# Fitting an antibody to ribosomal protein uL24

How does an antibody hold a surface where hydrophobic side chains, exposed backbone and charges lie side by side? That was the problem posed by large ribosomal subunit protein uL24 from Chlamydiia. Its site combined strands bearing valine, isoleucine and polar residues with one loop carrying an arginine and another carrying two glutamates.

The target sequence: MDNKPSGSKKIRQGDTVVAIAGNSRGQIGTVQSCKGDRVIVQGLNVRKKHVKRSQEAPKGRIVEIERPIHISNLKVCVEGETTAKLKVRTNEQGHRQFVYHKDDQEVVYRSVKKPK

The starting antibody Fv: VH: QVQLVESGGGVVRPGRSLRLSCAASGFTFSGYRMNWVRQAPGKGLEWVAYIYAVVDLEYYRDSVKGRFTISRDDSKNTLYLQMNSLRTEDTAVYYCARLPANVGGPVKPSLMDAVWGLGTTVTVSS VL: DIVMTQSPLSLSVTPGEPASISCRSSQSLLRSTGNTYLDWYLQKPGHSPQLLIYLVSNRASGVPDRFSGSGSGTEYTLKISRVEAEDVGVYYCMQRTHEPYTFGQGTKLEIK

Modelled complex:
């Protein structure tokens, strides 16, 4: 079996990300979900949606909903508002981790896979 | 340790220019949103501008737009404020600051640190 | 611009007594993210501002638990349960929900 990571996704639920393009540029949020290359980030890319009449809203109403952001328009914030290039390293236990350079040292950002 | 040190203040006549510098150390400067905040003598704090180079954003308070330019040199870990066409109302102590992040969703305490310099004094008088 | 209005502008407090400072914003500070970007700072005499409270009610690292923040919408309060001599200075509320970022006028706290 190929040891190449399936999907080179560097973004998963719980990551802090910044939008680098579009109407949300410069805004920072927490990833709620990922589906393919489309990412829902809490508070980012919020659009108004007119909800038509229903039993709960007989006159209709306007709500706000997060629209997906393409993964190419996001960067992971590894610390505060700062971003870094992530590399993959294998630790002594054989677990793969995302790492980045900080102050001439390699620092672990997180595991590649969610811990069980 | 995380530190911000301002310099470049002085006494100048109205209409002249000054360039303030803020030397940063102890953190990865290039990724952070950086702010200038000023305080006129005997007055309160007033936010001036920020720069967030990750996404090429700059914002200025209206009273300084077109006269002040915020910039940074990441190779020197230094933030700048170029102040042109200075007015007497620009007289203040100028602080360099890293403020808590504007994060949506769950709060992460590591994003909420604040760092302020000691300030540098600008006096604009005839 | 969001106007931040503090009251009182000055306090004189006997050591050991409580203090309360209010801050009112000209519009809601709640952002669509679900967070309210309202901070409190203390500027001690001769010093730079220091963060006390972030996001309405969270104490910054190293801040004593006698400081607490509360509020929502347009009304916010900083409380000091027992004032100590080291608490002397000027207190500012500050919003960063909308650019430009704005501060309240400041509340000077002195020991009686």
């Amino acid at each position: 079996m190929d040891n190449k990571p399936s999907g080179s996704k560097k973004i998963r639920q719980g990551d802090t990300v910044v939008a680098i393009a579009g109407n949300s540029r410069g805004q920072i949020g927490t990833v709620q979900s990922c589906k393919g290359d489309r990412v829902i980030v809490q508070g980012l890319n919020v659009r108004k949606k007119h909800v038509k009449r229903s039993q709960e809203a007989p006159k209709g109403r306007i709500v706000e909903i997060e629209r997906p952001i393409h993964i190419s328009n996001l960067k992971v914030c590894v610390e505060g508002e700062t971003t870094a290039k992530l590399k993959v390293r294998t630790n002594e236990q054989g677990h793969r981790q995302f790492v980045y350079h900080k102050d001439d040292q390699e620092v672990v950002y997180r595991s590649v896979k969610k811990p069980k | 340790q995380v530190q911000l040190v301002e310099s470049g203040g002085g006494v100048v006549r109205p209409g002249r220019s000054l360039r303030l510098s803020c030397a940063a150390s102890g953190f990865t400067f290039s990724g952070y949103r950086m702010n200038w905040v000023r305080q006129a003598p005997g007055k309160g704090l007033e936010w001036v501008a920020y720069i967030y180079a990750v996404v090429d954003l700059e914002y200025y308070r209206d009273s300084v737009k077109g006269r002040f330019t915020i910039s940074r040199d990441d190779s020197k870990n230094t933030l700048y404020l170029q102040m042109n066409s200075l007015r007497t109302e620009d007289t203040a102590v100028y602080y360099c600051a890293r403020l808590p992040a504007n994060v949506g969703g769950p709060v992460k305490p590591s994003l909420m640190d604040a760092v302020w310099g000691l300030g540098t004094t600008v006096t604009v008088s005839s | 611009d969001i106007v931040m209005t503090q009251s009182p502008l000055s306090l004189s407090v006997t050591p050991g007594e409580p203090a309360s400072i209010s801050c009112r914003s000209s519009q809601s500070l709640l952002r669509s993210t679900g967070n309210t970007y309202l901070d409190w700072y203390l500027q001690k005499p001769g010093h730079s501002p220091q963060l006390l409270i972030y996001l309405v009610s969270n104490r910054a690292s190293g801040v004593p638990d006698r400081f607490s923040g509360s509020g929502s919408g347009t009304e916010y309060t900083l409380k000091i349960s027992r004032v100590e001599a080291e608490d002397v200075g000027v207190y500012y509320c500050m919003q960063r929900t909308h650019e430009p970022y704005t501060f309240g006028q400041g509340t000077k706290l002195e020991i009686k």

The prefixes H: and L: mark the antibody's heavy and light chains, each numbered sequentially, and unprefixed residues belong to the target. All structures and binding outcomes here were computed, and none was measured.

## Step 1: H:Arg33 to Lys, H:Tyr52 to His

With H:Arg33 to Lys and H:Tyr52 to His, predicted affinity fell far below that of the start. In CDR-H1, the arginine had formed a salt bridge with Glu81. In CDR-H2, the tyrosine had rested against Val18, Gly26 and Glu81 and hydrogen-bonded to the Glu81 backbone. Although lysine kept the charge and histidine an aromatic ring, the variant could not be placed reliably.

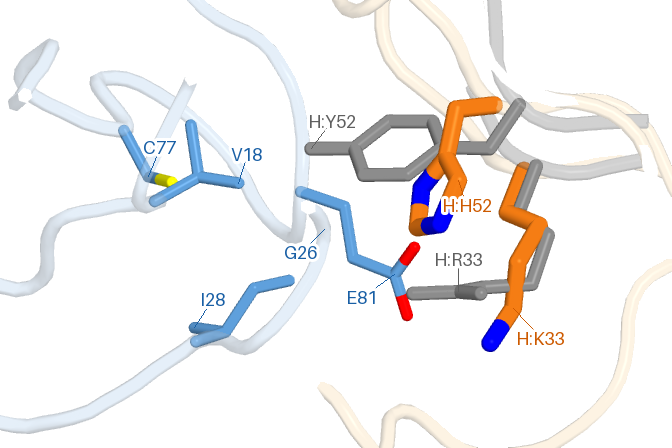
H:Arg33 to Lys and H:Tyr52 to His, with old side chains gray, new ones orange, and target residues including Val18, Gly26 and Glu81 blue. Dashes in these pictures mark polar contacts in a single prediction; the text follows the consensus of the predictions, so the two can differ.

## Step 2: H:Tyr32 to His, H:Tyr52 to Asn

Pairing H:Tyr32 to His with H:Tyr52 to Asn also scored far below the start. H:Tyr32 had leaned on Thr82, and with both tyrosines replaced, no credible binding arrangement emerged. Position 52 may have needed its large ring, though neither replacement was tested alone.

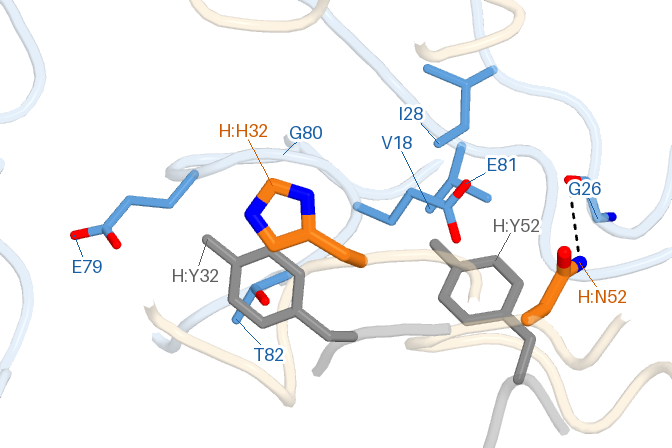
H:Tyr32 to His and H:Tyr52 to Asn, shown with Val18, Gly26, Glu81 and Thr82.

## Step 3: H:Ala101 to Arg, H:Asn102 to Ile

In CDR-H3, H:Ala101 to Arg and H:Asn102 to Ile made predicted binding stronger, giving the best design so far. Both old residues had only grazed the target. The arginine formed a salt bridge with Glu79 and hydrogen-bonded to its backbone and to Thr82, while the isoleucine settled against Ile28 and Glu81.

A positive charge suited the acidic loop, and a nonpolar side chain suited Ile28. Either could have outweighed the contacts lost between H:Tyr32 and Thr82 and between H:Val103 and Ile28.

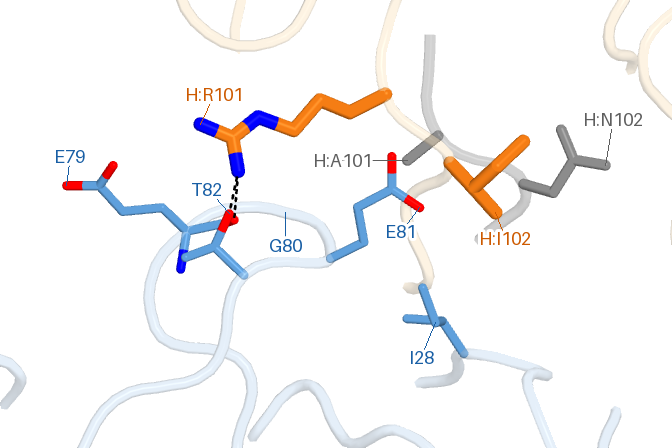
H:Ala101 to Arg and H:Asn102 to Ile, with Ile28, Glu79, Glu81 and Thr82.

## Step 4: H:Val54 to Asn, L:Thr33 to Tyr

Adding H:Val54 to Asn and L:Thr33 to Tyr made predicted affinity fall steeply. The valine had touched Thr83, and the threonine, in CDR-L1, had touched Gly43. The variant's position on the target was uncertain, so the effects of added polarity and added bulk could not be separated.

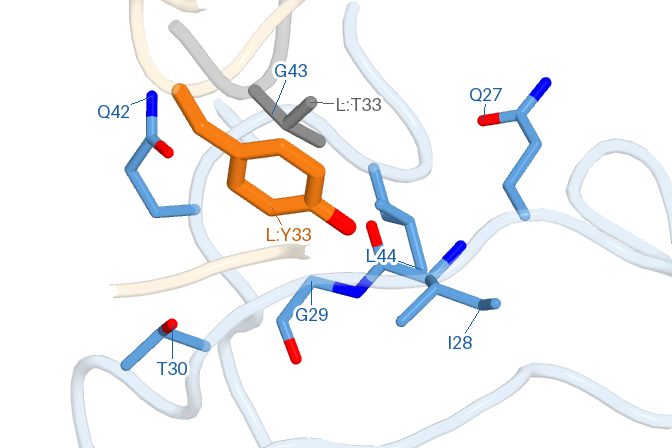
L:Thr33 to Tyr, laid onto the earlier design's pose, with Gln27, Gln42 and Gly43.

## Step 5: H:Glu58 to Ile, H:Arg101 to Ala

H:Glu58 to Ile, together with the reversal H:Arg101 to Ala, scored above the best design so far and replaced it. Alanine kept only the contact with Glu81, and the antibody shifted. H:Arg33 exchanged its Glu81 salt bridge for a hydrogen bond to the Gly26 backbone. H:Thr28 gained packing against Thr82 and H:Tyr32 against Glu81, while H:Tyr52 left Val18.

Position 58, in CDR-H2, made no lasting contact before or after. Neither mutation could be credited alone, but the design had improved despite losing two salt bridges.

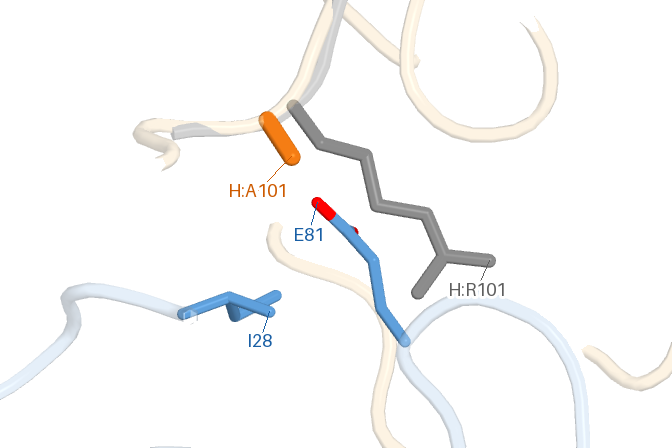
H:Arg101 to Ala with Ile28 and Glu81, the old binder laid onto the new pose.

## Step 6: H:Thr28 to Ala, H:Gly104 to Asn

After H:Thr28 to Ala and H:Gly104 to Asn, predicted binding was much weaker. Alanine preserved the contacts with Thr82. Asparagine kept glycine's backbone hydrogen bond with Ile28, added bonds to Gln27 and the Gly43 backbone, and lay against Gly43 and Leu44, although H:Ile102 lost contact with Gln27. Perhaps the loop needed backbone angles that glycine adopts most easily.

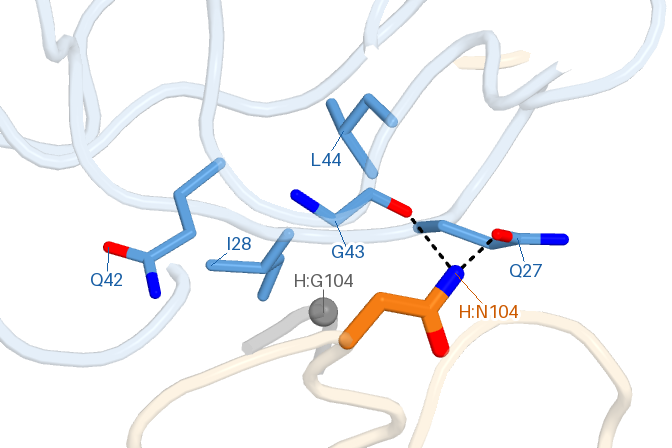
H:Gly104 to Asn, with Gln27, Ile28, Gly43 and Leu44.

## Step 7: H:Gly105 to Gln, L:Ser32 to Ile

The mutations H:Gly105 to Gln and L:Ser32 to Ile scored far below the best design so far. Where glycine had skimmed Gln42 and Gly43, glutamine made a backbone-to-backbone hydrogen bond with Gln42. The light-chain position stayed marginal, near Val46. Elsewhere, H:Lys108 lost its hydrogen bond to Thr30, suggesting a disturbed CDR-H3.

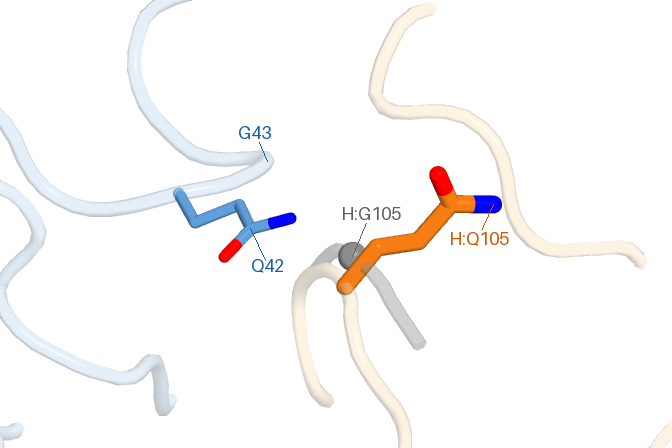
H:Gly105 to Gln, with Gln42 and Gly43.

## Step 8: H:Ser30 to Gln, H:Ala101 to His

Next came H:Ser30 to Gln and H:Ala101 to His, and predicted affinity fell sharply. Serine had made no consistent contact, and glutamine only brushed Thr82 and Thr83. Histidine kept alanine's contact with Glu81 and also reached Ile28. These contacts did not explain the loss, and a large arginine had earlier been accommodated at position 101.

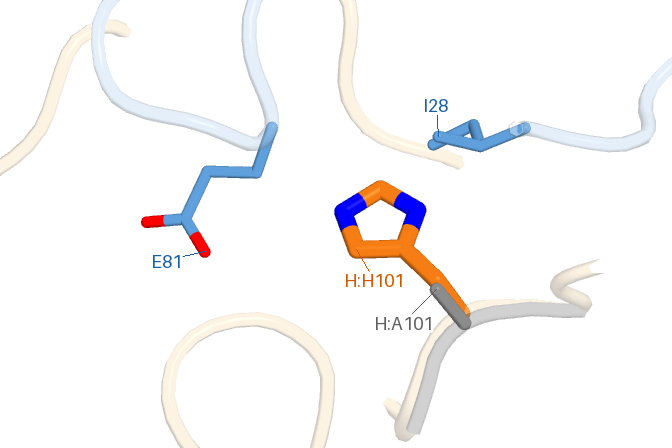
H:Ala101 to His, with Ile28 and Glu81.

## Step 9: H:Arg33 to His, H:Asp56 to Glu

H:Arg33 to His with H:Asp56 to Glu left predicted binding far weaker. The arginine had bonded to the Gly26 backbone, and the aspartate's backbone to Arg25. No dependable pose remained. Since glutamate offered the same backbone and charge, losing the arginine seemed the likelier cause.

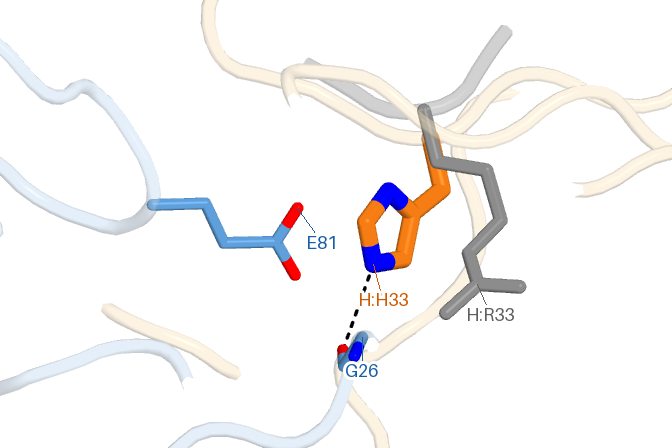
H:Arg33 to His, with Gly26 and Glu81.

## Step 10: H:Gly104 to Tyr, H:Gly105 to Thr

Combining H:Gly104 to Tyr and H:Gly105 to Thr brought a large fall in predicted affinity. Tyrosine lost the backbone bond with Ile28 and scarcely reached Thr16, while threonine made no regular contact. The antibody shifted, restoring the salt bridge from H:Arg33 to Glu81 but losing packing by H:Thr28 and H:Ala101. This stretch apparently tolerated side chains poorly.

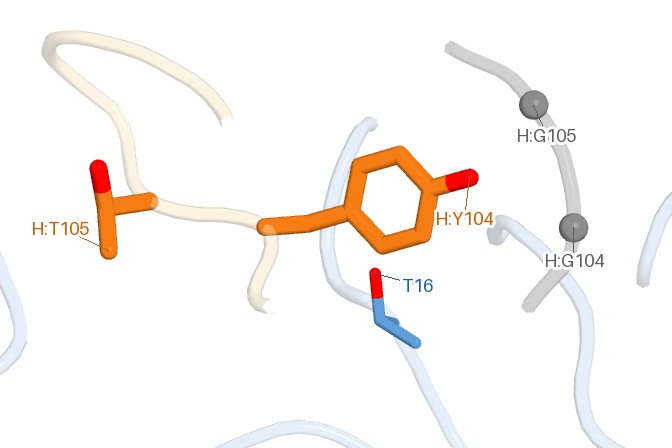
H:Gly104 to Tyr and H:Gly105 to Thr with Thr16, the old binder laid onto the new pose.

## Step 11: H:Tyr32 to Glu, H:Lys108 to Arg

The variant carrying H:Tyr32 to Glu and H:Lys108 to Arg scored far below the best design so far. Arginine kept lysine's hydrogen bond to Thr30 and added Thr16, and glutamate bonded to the Glu81 backbone. However, a negative charge now sat beside Glu81 in place of a neutral ring. Repulsion, or loss of the ring, plausibly outweighed the new bonds.

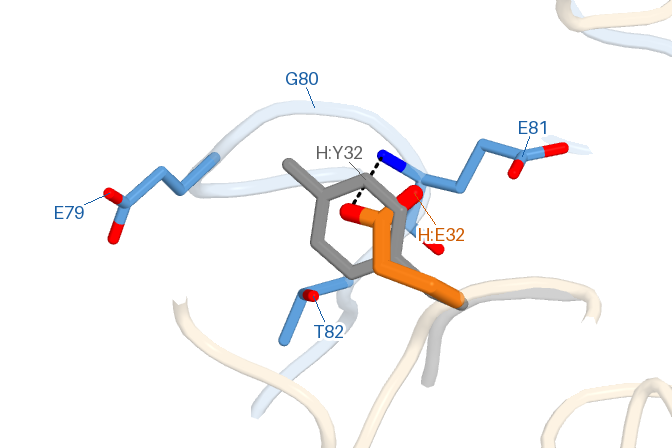
H:Tyr32 to Glu, with Glu79, Gly80, Glu81 and Thr82.

## Step 12: H:Arg33 to Asn, H:Leu111 to Phe

With H:Arg33 to Asn and H:Leu111 to Phe, predicted binding became much weaker. The leucine, in CDR-H3, had lain against Gly80 and Glu81, where a rigid ring may have fitted badly. As with both earlier replacements of H:Arg33, the complex could not be modelled with confidence, which cast suspicion on losing the arginine.

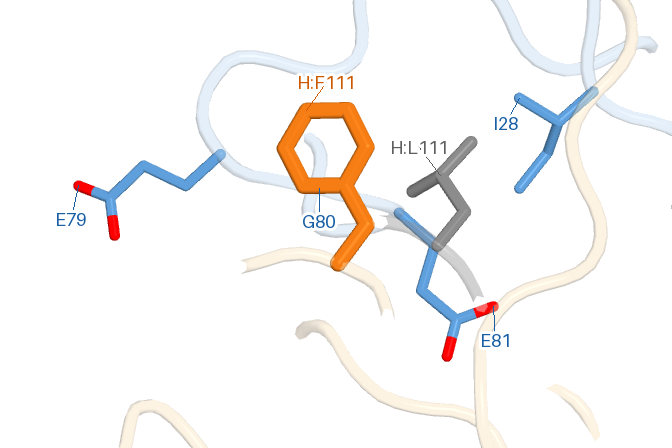
H:Leu111 to Phe, with Ile28, Glu79, Gly80 and Glu81.

## Step 13: H:Asp56 to Ser, H:Gly105 to Tyr

Following H:Asp56 to Ser and H:Gly105 to Tyr, predicted affinity fell a long way. Serine retained the backbone hydrogen bond to Arg25, and tyrosine, for all its size, only skimmed Gln42 and Gly43 as glycine had. The contacts offered no explanation.

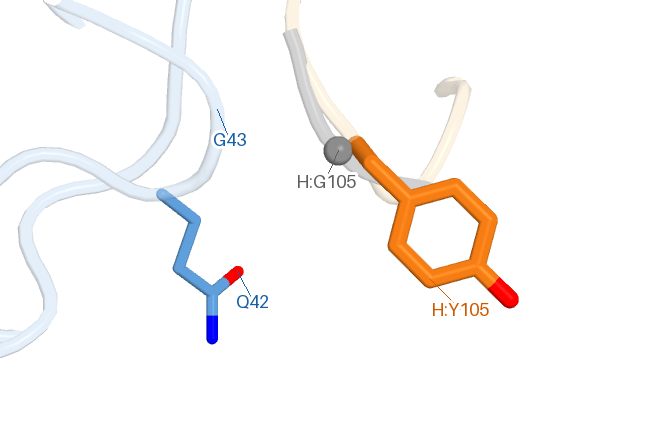
H:Gly105 to Tyr, with Gln42 and Gly43.

## Step 14: H:Val107 to Pro

With the single mutation H:Val107 to Pro, predicted affinity rose, and the variant became the best design so far. Neither residue engaged the target consistently, so the benefit was presumably indirect. Proline restricts the backbone and may have steadied CDR-H3 in a suitable shape.

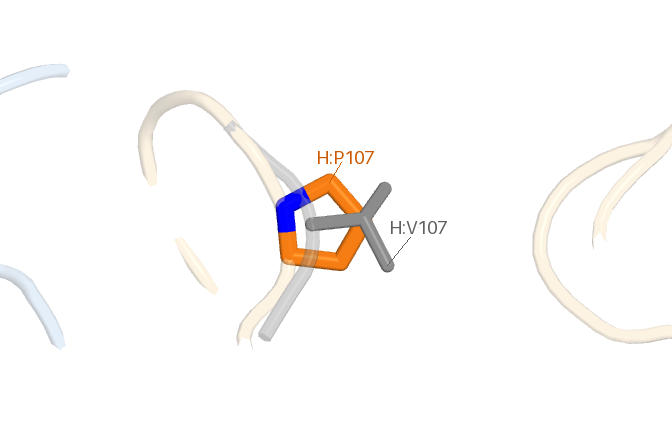
H:Val107 to Pro, with no target residue close enough to be drawn.

## Step 15: H:Gly105 to Thr, H:Pro106 to Leu

H:Gly105 to Thr and H:Pro106 to Leu scored far below that new design. Threonine pressed against Gln42, while leucine lost proline's faint contact there. L:Thr33 moved from Gln27 to Gly43, and H:Lys108 again lost its bond to Thr30. Replacing a flexible glycine and a rigid proline may have reshaped the loop.

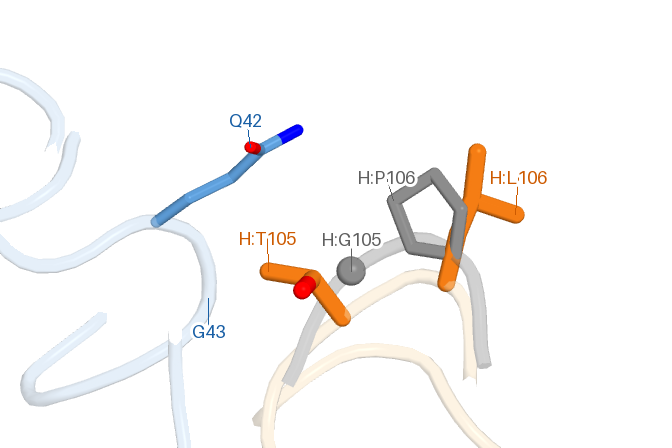
H:Gly105 to Thr and H:Pro106 to Leu, with Gln42 and Gly43.

## What this target wanted from a binder

The overall best design came from step 14 and scored far above the start. It carried H:Glu58 to Ile, H:Asn102 to Ile and H:Val107 to Pro, and its interface was predicted with moderate confidence.

Its sequence: VH: QVQLVESGGGVVRPGRSLRLSCAASGFTFSGYRMNWVRQAPGKGLEWVAYIYAVVDLIYYRDSVKGRFTISRDDSKNTLYLQMNSLRTEDTAVYYCARLPAIVGGPPKPSLMDAVWGLGTTVTVSS VL: DIVMTQSPLSLSVTPGEPASISCRSSQSLLRSTGNTYLDWYLQKPGHSPQLLIYLVSNRASGVPDRFSGSGSGTEYTLKISRVEAEDVGVYYCMQRTHEPYTFGQGTKLEIK

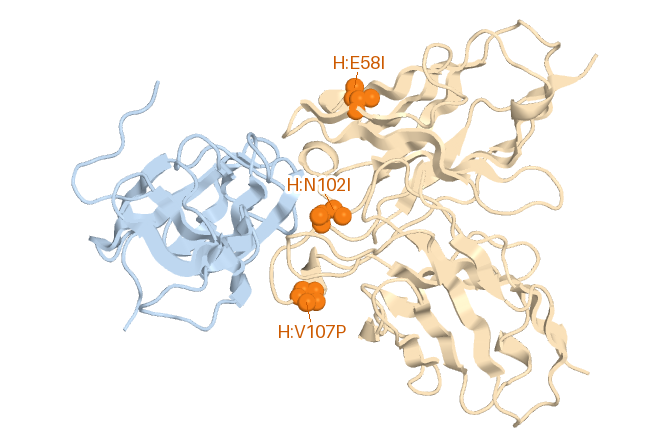
The whole final complex, with the target pale blue, the binder pale orange, and side chains that differ from the start as orange spheres.

The heavy chain carried most of the modelled interface. Around Arg25 and Gly26, the predictions favored the long hydrogen-bond donor H:Arg33 and the aromatic H:Tyr52, alongside nonpolar H:Val55 and H:Leu57, which were never varied. The acidic loop met uncharged side chains at H:Thr28, H:Tyr32, H:Ala101 and H:Leu111. Along the strands, H:Ile102 and H:Gly104 paired backbone to backbone with Ile28, and H:Lys108 bonded to Thr16 and Thr30.

The predictions also favored residues that probably shaped CDR-H3: glycine at heavy positions 104 and 105, and proline at 107. They disfavored replacing H:Arg33 or H:Tyr52, adding side chains to those glycines, and placing an acid beside Glu81. Only H:Val107 to Pro was tested alone, so the other preferences remained inferences from paired mutations.